How does a binder grip a mostly helical surface where two tryptophans lie among arginines, a lysine and a glutamate? Rings and charged groups ask for different partners, and here they sit side by side. The surface belongs to the site-specific recombinase XerD from Thermaerobacter subterraneus, and the binder is a nanobody.

Target sequence: MEAAILRFLKSLEAQGRSASTLKAYRWWLGRYARWCEEAGVDFRKASYQDMERFRDWLVAQGIQPQSRRQTITAVRSFYDFLAREGEVPANPVPRGLR

Starting nanobody: QVQLVESGGGLAKPGGSLRLSCVATGTISTEYVSGWYRQAPGKDRELVAEIFFGGIRIYADSVKGRFTISRDDAKNAVYLQMSDLKSEDTAVYYCNIAELDDGSPVPDFDTYWGQGTRVTVSS

Predicted complex (target, then binder):
Amino acid sequence: MEAAILRFLKSLEAQGRSASTLKAYRWWLGRYARWCEEAGVDFRKASYQDMERFRDWLVAQGIQPQSRRQTITAVRSFYDFLAREGEVPANPVPRGLR
Amino acid sequence: QVQLVESGGGLAKPGGSLRLSCVATGTISTEYVSGWYRQAPGKDRELVAEIFFGGIRIYADSVKGRFTISRDDAKNAVYLQMSDLKSEDTAVYYCNIAELDDGSPVPDFDTYWGQGTRVTVSS
Repeated sequence: MEAAILRFLKSLEAQGRSASTLKAYRWWLGRYARWCEEAGVDFRKASYQDMERFRDWLVAQGIQPQSRRQTITAVRSFYDFLAREGEVPANPVPRGLR
Repeated sequence: QVQLVESGGGLAKPGGSLRLSCVATGTISTEYVSGWYRQAPGKDRELVAEIFFGGIRIYADSVKGRFTISRDDAKNAVYLQMSDLKSEDTAVYYCNIAELDDGSPVPDFDTYWGQGTRVTVSS
């Protein structure tokens, strides 16, 4: 998972994203990586239900709505990249997930 | 208040190894980014390695393959294993911890620094 995240962040850097934005994305994707490990989720096979479980886990951790939204946005952008690269068949993050 | 205690610096010969340690105390969760920076005399402080919670690691090109960063969340500790040391690795090494200011419209980090530990690589 780390290698895939680093490739994604490299693509964002090439698009001109700032160093501070990239650091924040590493932080938010760190939440997702930790959750995947703890939940036994293979990120390449994650389902819509897995994304809903991740959102519920963020709520259970006491993470505020703004921070949950930023985290989910980072995960959605990550899966958009993986889908474009052919590493997953489609983005598993529901469009309205909050 | 977050406090950082660095250790493990010292004198090494070229090709040698050192292990730096940084232990954090205070009211922090395990949701932090920690890293090692270094500053040689007359130069700017530069990133050596960073480790995010969740295990994402970043290395400066000059240390890839020689240095390994790791963390032990049970001890709130971050380690830098330095191998194949070179004279250009001579510097004061600083540990830091950064926490994201969560909920801000613009991502921002609260950063805390240690006092530094000196590493000298000399034949």

Every structure, and every gain, loss or neutral result, is computed rather than measured. Residues are numbered sequentially along each chain, not by an antibody scheme. Each trial makes its swaps in the parent, the best nanobody so far.

Trial 1. Is asparagine in place of both Tyr32 (CDR1) and Gly54 (CDR2) affinity-enhancing, affinity-reducing or neutral in the model?

Prediction: Strongly affinity-reducing. In the parent, Tyr32 only grazes the target's Trp27, and Gly54 its Gly30, Ala33 and Arg34. The variant cannot be placed reliably. A side chain at 54 may crowd the helix, but either swap could be responsible.

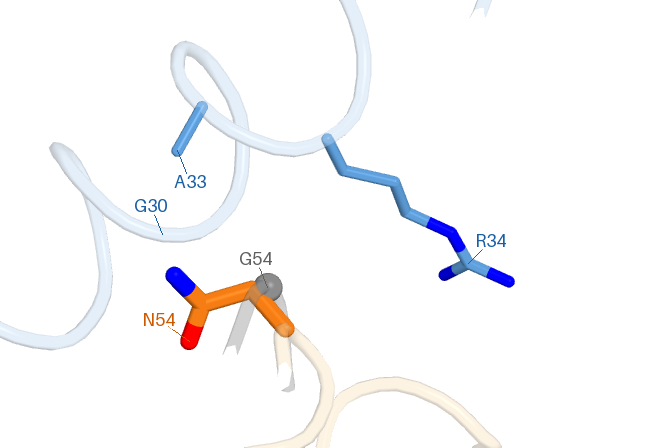
Asparagine in place of Gly54 near the target's Gly30, Ala33 and Arg34, with old side chains gray, new ones orange and target residues blue. Throughout, dashed lines are the polar contacts of just the one model drawn; some don't hold up in repeat predictions, and the text doesn't count them.

Trial 2. True or false: glutamine in place of Arg57 (CDR2) strengthens predicted binding.

Prediction: False; binding gets weaker. Arg57 holds the target's Glu2 through a salt bridge and a backbone hydrogen bond. Glutamine leaves the binding mode uncertain, and its lack of charge is a likely reason.

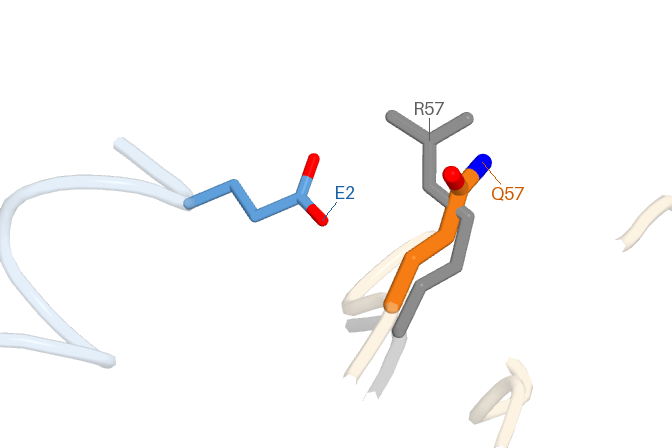
Glutamine in place of Arg57, with the target's Glu2.

Trial 3. Would you expect arginine in place of Thr30 (CDR1) to loosen the binder's hold?

Prediction: No, it tightens it. Threonine hydrogen-bonds to the target's Arg34, whereas arginine merely brushes the target's Gln61, so these contacts do not explain the gain. Arg30 is carried forward.

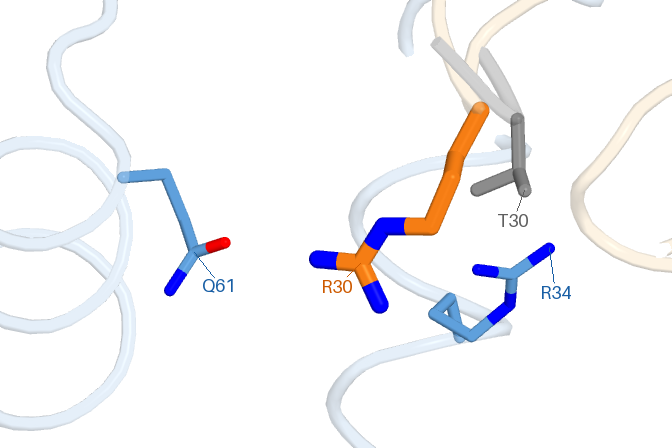
Arginine in place of Thr30, with the target's Arg34 and Gln61.

Trial 4. What is the net effect of lysine in place of Ile58 (CDR2) with leucine in place of Pro105 (CDR3)?

Prediction: A net loss in binding. Ile58 rests against the target's Arg26, and lysine brings a like charge close to it. Position 105 stays peripheral, while the binder's Phe53 loses the target's Trp27. Repulsion plausibly contributes, though the swaps are not tested apart.

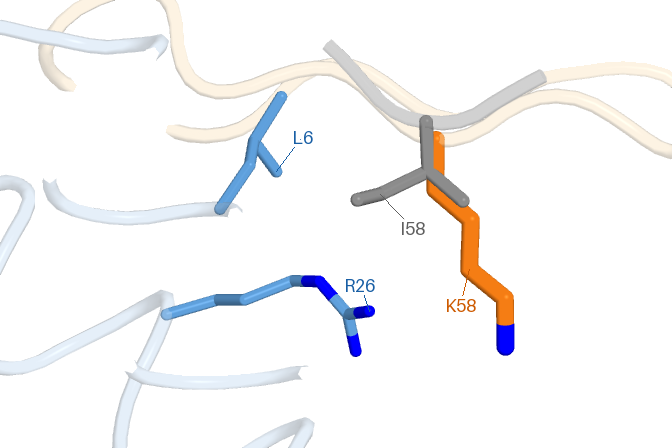
Lysine in place of Ile58, with the target's Leu6 and Arg26.

Trial 5. What verdict would you give methionine in place of Val33 (CDR1)?

Prediction: Unfavourable; binding goes down. Methionine keeps valine's contact with the target's Trp27 and also reaches its Lys23. However, the binder's Phe52 and Phe53 both leave Trp27, and its Glu50 loses a salt bridge to Lys23. The longer chain seems to displace its neighbours.

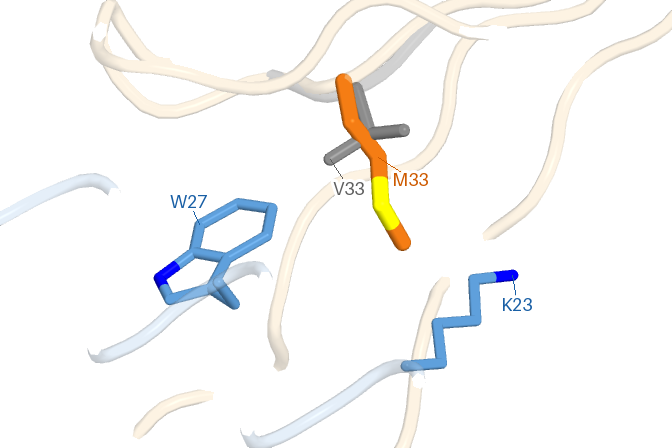
Methionine in place of Val33, with the target's Lys23 and Trp27.

Trial 6. Classify the expected effect of methionine in place of Glu99 (CDR3).

Prediction: Affinity-reducing. Both side chains only skim the target's Trp27, so the contacts leave the loss unexplained.

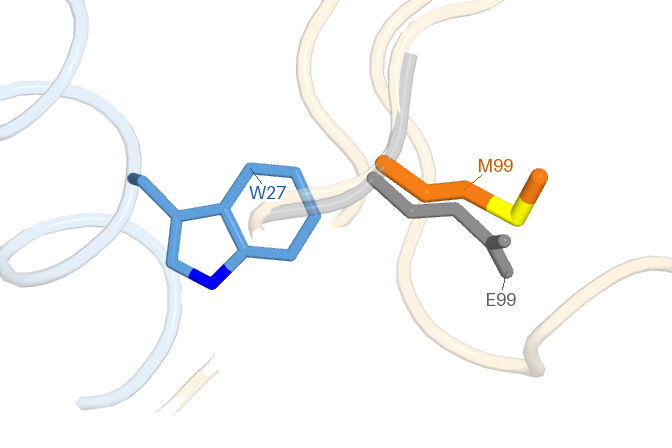
Methionine in place of Glu99, with the target's Trp27.

Trial 7. True or false: phenylalanine in place of Glu31 (CDR1) strengthens modelled binding.

Prediction: False; binding gets much weaker. Glu31 lies against the target's Trp27 and Arg31 and forms a salt bridge with the latter. With phenylalanine, no dependable complex emerges. A bulky, uncharged ring probably cannot stand in for that charge pair.

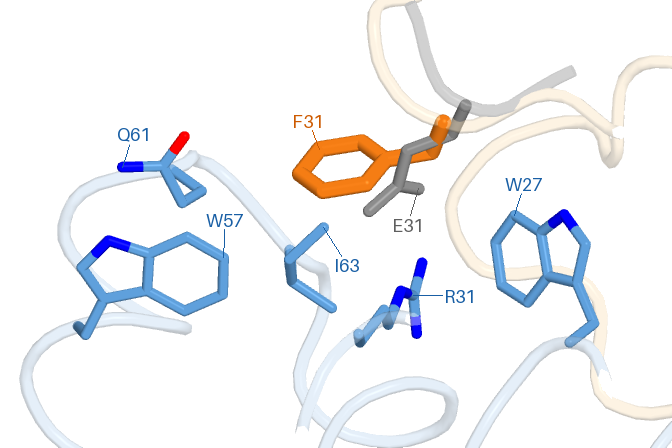
Phenylalanine in place of Glu31, with the target's Trp27, Arg31, Trp57, Gln61 and Ile63.

Trial 8. Would you expect tyrosine in place of Phe52 (CDR2), with phenylalanine in place of Pro107 (CDR3), to loosen the hold?

Prediction: No, it tightens it. Tyrosine preserves the packing against the target's Lys23, Arg26 and Trp27. Phe107 keeps proline's contacts with the target's Ala24 and Trp28 and adds Lys23 and Trp27. Broader cover of the tryptophans may help, but the credit belongs to the pair, and both swaps enter the parent.

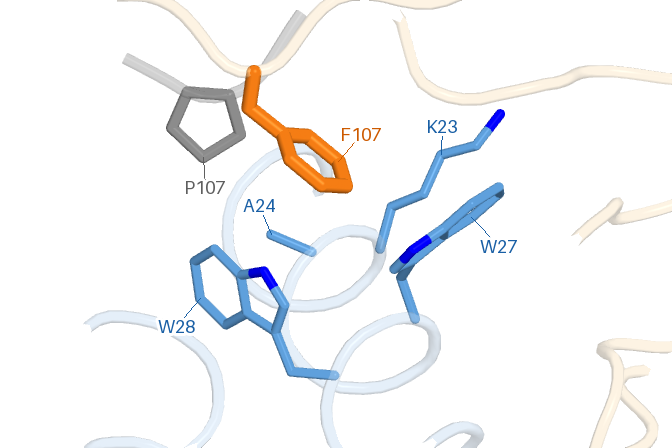
Phenylalanine in place of Pro107, with the target's Lys23, Ala24, Trp27 and Trp28.

Trial 9. What is the net effect of phenylalanine in place of Ile58?

Prediction: A net loss in binding. The ring meets the target's Arg26 as isoleucine does, and the binder's Leu100 even gains the target's Trp28. The contacts offer no explanation, although the earlier loss with lysine also suggests that isoleucine's shape suits this spot.

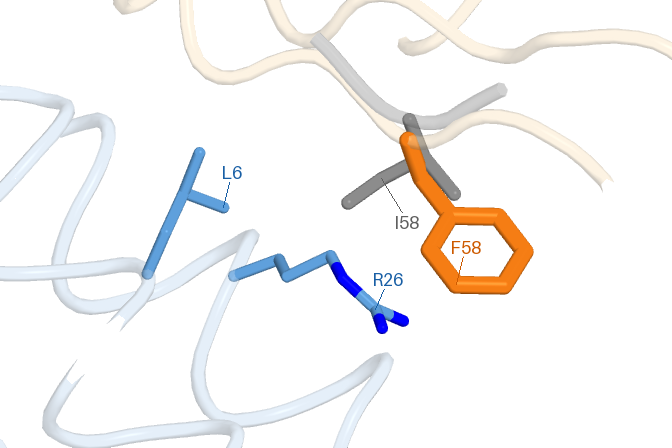
Phenylalanine in place of Ile58, with the target's Leu6 and Arg26.

Trial 10. What verdict would you give aspartate in place of Gly103 (CDR3)?

Prediction: Neutral; binding is about flat, and the parent stays. Neither residue keeps in touch with the target. The neighbouring Asp102 loses its bonds to the target's Arg31, Gln64 and Ser67, which suggests they are dispensable here.

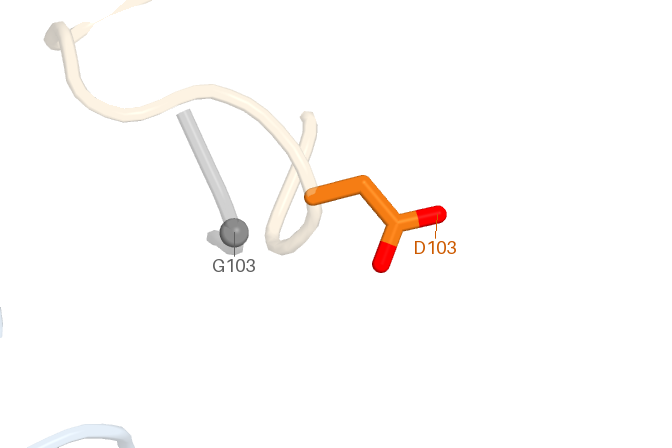
Aspartate in place of Gly103, with no target residue close enough to draw.

Trial 11. Classify the expected effect of tyrosine in place of Arg57 with glycine in place of Ser104 (CDR3).

Prediction: Strongly affinity-reducing. Tyrosine leans on the target's Glu2 but makes neither the salt bridge nor the backbone hydrogen bond. Position 104 grazes the target's Gln66 either way. As with glutamine, the missing charge is suspect, though glycine may also loosen its loop.

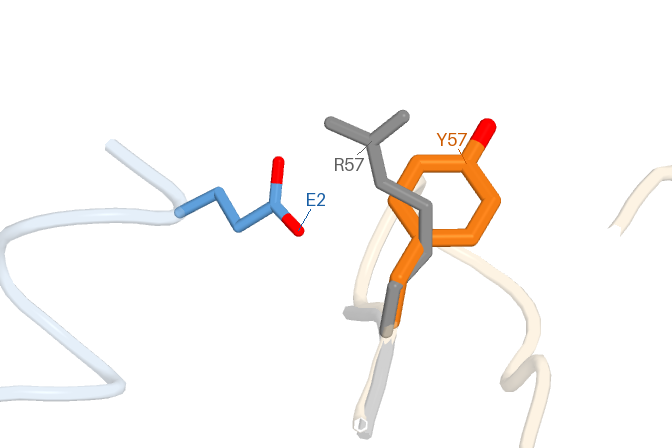
Tyrosine in place of Arg57, with the target's Glu2.

Trial 12. True or false: tyrosine in place of Arg30, with glutamate in place of Tyr52, strengthens predicted binding.

Prediction: False; binding gets much weaker. In this parent, Arg30 sits near the target's Arg34 and forms a salt bridge with its Glu38; tyrosine simply lies against Arg34. Glu52 gives up the ring's packing on the target's Lys23, Arg26 and Trp27, and the binder's Glu50 switches from Lys23 to Arg26. Either the lost ring or the lost bridge could be costly.

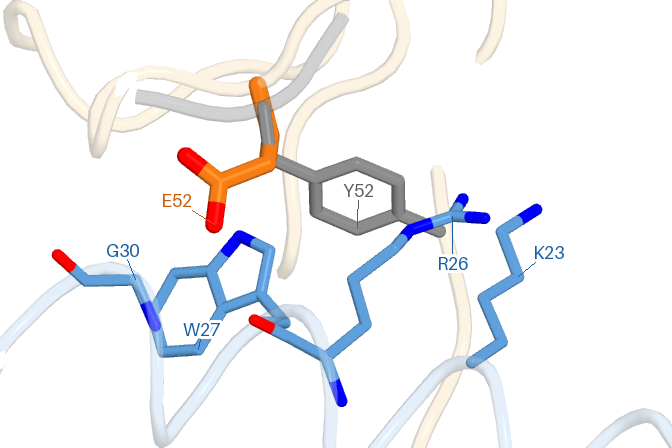
Glutamate in place of Tyr52, with the target's Lys23, Arg26, Trp27 and Gly30.

Trial 13. Would you expect lysine in place of Leu100 (CDR3) to loosen the hold?

Prediction: No, the hold is essentially unchanged, and the parent is kept. Both residues lie against the target's Trp27, where lysine's hydrocarbon stem can presumably do leucine's job.

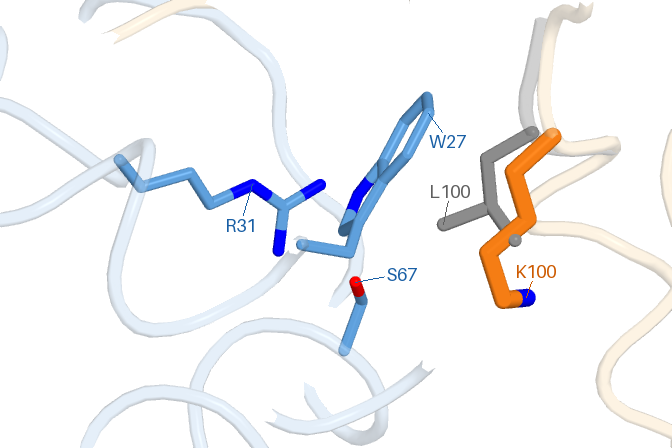
Lysine in place of Leu100, with the target's Trp27, Arg31 and Ser67.

Trial 14. What is the net effect of aspartate in place of Tyr52 with serine in place of Pro105?

Prediction: A large net loss in binding. Ser105 settles closer to the target's Gln66, but Asp52 scarcely reaches its Arg26, and both position 52 and the binder's Phe107 lose its Trp27. An acid appears to be a poor substitute for the ring, even among basic neighbours, though serine may share the blame.

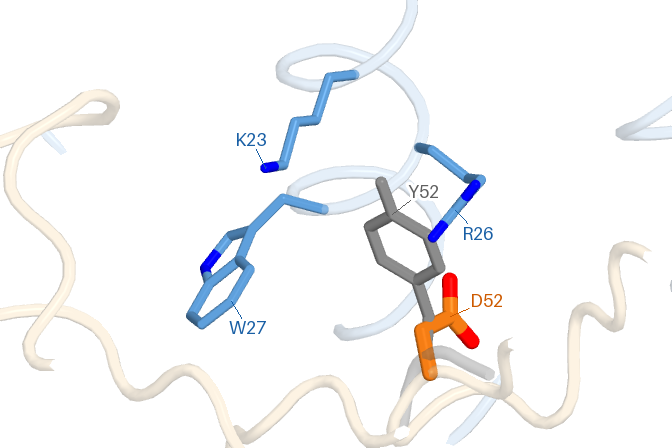
Aspartate in place of Tyr52, with the target's Lys23, Arg26 and Trp27.

Trial 15. What verdict would you give phenylalanine in place of Tyr52 with threonine in place of Gly55 (CDR2)?

Prediction: Unfavourable; binding goes down. Phenylalanine keeps tyrosine's partners. Where glycine hardly meets the target, threonine hydrogen-bonds to the backbone of its Gly30 and touches its Ala33 and Arg34. Meanwhile the target's Arg31 loses packing from the binder's Glu31 and a salt bridge from its Asp102. The new contacts may shift the fit, but neither swap is isolated.

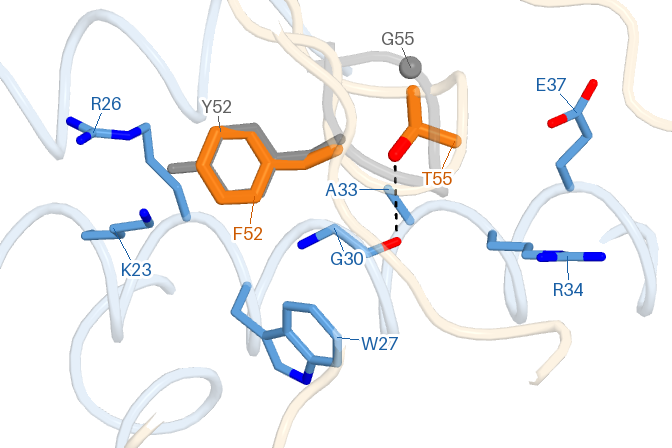
Phenylalanine in place of Tyr52 and threonine in place of Gly55, with the target's Lys23, Arg26, Trp27, Gly30, Ala33, Arg34 and Glu37.

Trial 16. Classify the expected effect of serine in place of Val33 with threonine in place of Arg57.

Prediction: Strongly affinity-reducing. Serine still touches the target's Trp27, and threonine hydrogen-bonds to its Glu2, but the salt bridges from binder positions 57 and 50 are gone. Hydrogen bonding seems not to replace arginine's charge, and serine may also fill valine's space poorly.

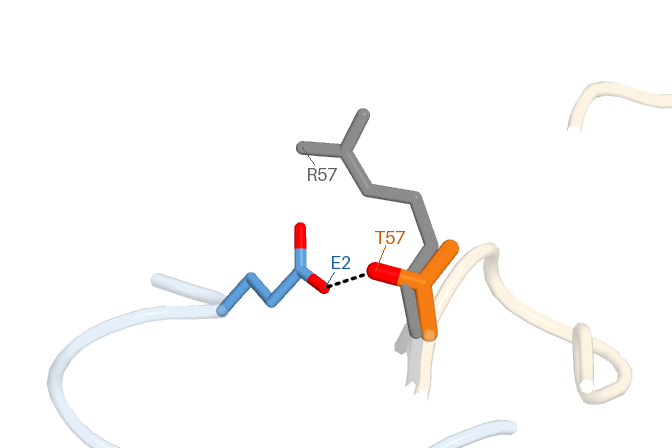
Threonine in place of Arg57, with the target's Glu2.

Trial 17. True or false: aspartate in place of Tyr52, with tyrosine in place of Ile56 (CDR2), strengthens modelled binding.

Prediction: False; binding gets much weaker, and the variant's placement is uncertain. In the parent, Ile56 nestles against the target's Ile5, Arg26 and Leu29. Tyrosine may be too large there, but Asp52 also appears in an earlier large loss and could suffice.

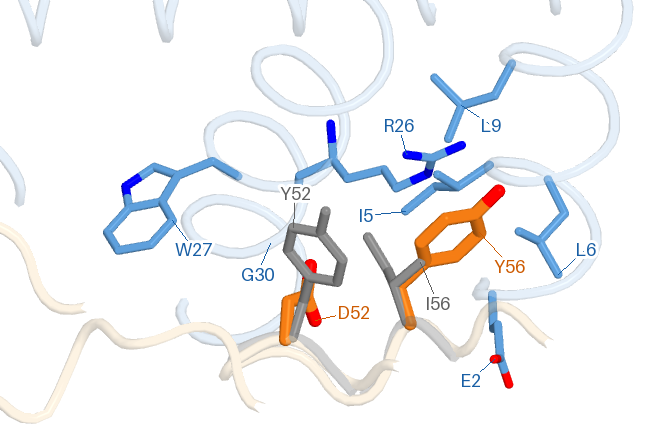
Tyrosine in place of Ile56 and aspartate in place of Tyr52, laid onto the parent's pose near the target's Glu2, Ile5, Leu6, Leu9, Arg26, Trp27 and Gly30.

Trial 18. Would you expect arginine in place of Gly55, with alanine in place of Arg57, to loosen the hold?

Prediction: Yes, it loosens greatly. Arg55 finds a salt bridge with the target's Glu37, while Ala57 keeps only the backbone hydrogen bond to its Glu2. The binder's Glu50 and Ile56 lose the target's Lys23 and Leu29, respectively. A positive charge apparently cannot just be moved along this loop.

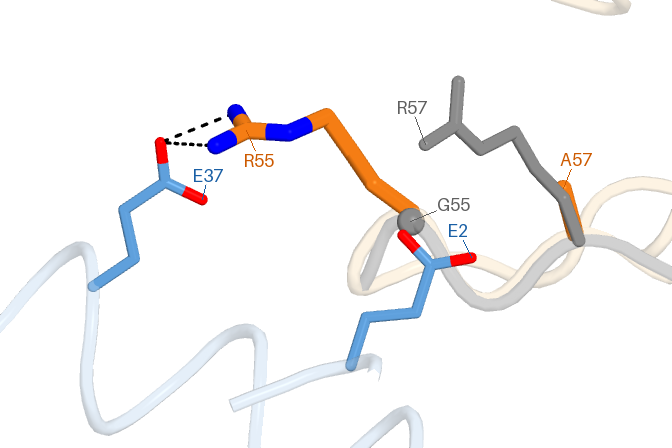
Arginine in place of Gly55 and alanine in place of Arg57, with the target's Glu2 and Glu37.

Trial 19. What is the net effect of leucine in place of Phe53 (CDR2) with glutamate in place of Asp102 (CDR3)?

Prediction: A net gain in binding, and both swaps are kept. Leucine stays on the target's Gly30 and Arg31 and trades its Trp27 for its Arg34. Glutamate retains the salt bridge to Arg31 but drops the target's Gln64 and Ser67. Other contacts go too, including the binder's Glu50 bridge to the target's Lys23, so the gain has no obvious source and cannot be assigned to one swap.

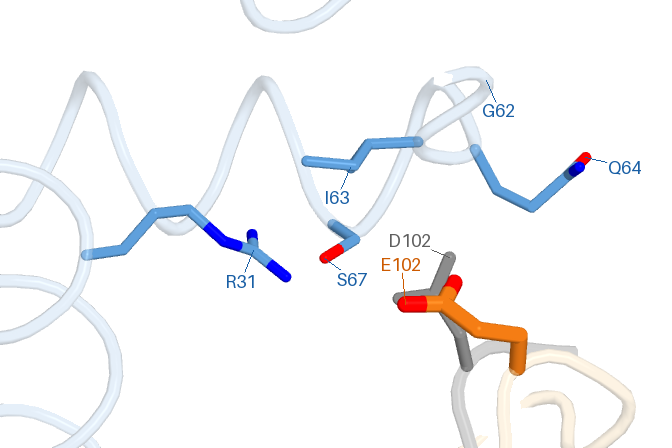
Glutamate in place of Asp102, with the target's Arg31, Gly62, Ile63, Gln64 and Ser67.

This variant is the best overall, carrying Arg30, Tyr52, Leu53, Glu102 and Phe107. It is predicted to bind far better than the starting nanobody, and its interface is modelled with confidence.

Final nanobody: QVQLVESGGGLAKPGGSLRLSCVATGTISREYVSGWYRQAPGKDRELVAEIYLGGIRIYADSVKGRFTISRDDAKNAVYLQMSDLKSEDTAVYYCNIAELDEGSPVFDFDTYWGQGTRVTVSS

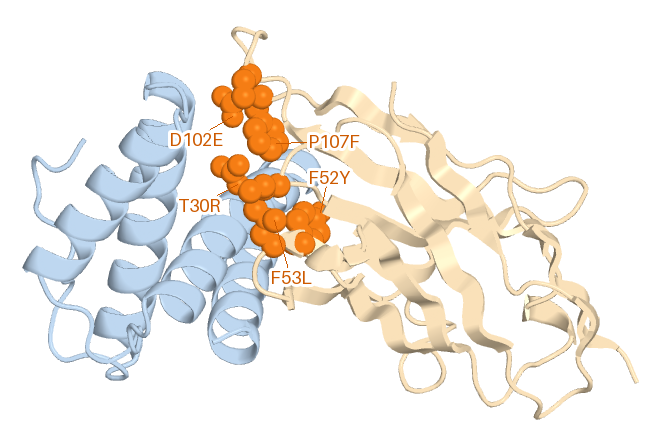
The whole final complex, with the target pale blue, the binder pale orange and the side chains that differ from the start as orange spheres.

What, then, does this target want? The predictions favour nonpolar cover for its Trp27 and Trp28, supplied by the binder's Val33, Leu100, Phe107 and Phe109, with lysine tolerated at 100. They favour an aromatic ring at binder position 52 against the target's Lys23 and Arg26, and isoleucine at 56 and 58 against its Ile5 and Arg26. Arg30, Leu53 and Glu102 are favoured too, for less clear reasons.

Around this packing, the predictions favour matched charges: the binder's Arg57 with the target's Glu2, and its Glu31 with the target's Arg31. They disfavour removing either charge, putting an acid at binder position 52, or replacing Val33, Ile58 or Glu99 with the residues tried. Variants that add side chains at Gly54 or Gly55 also fare poorly, though always alongside another swap.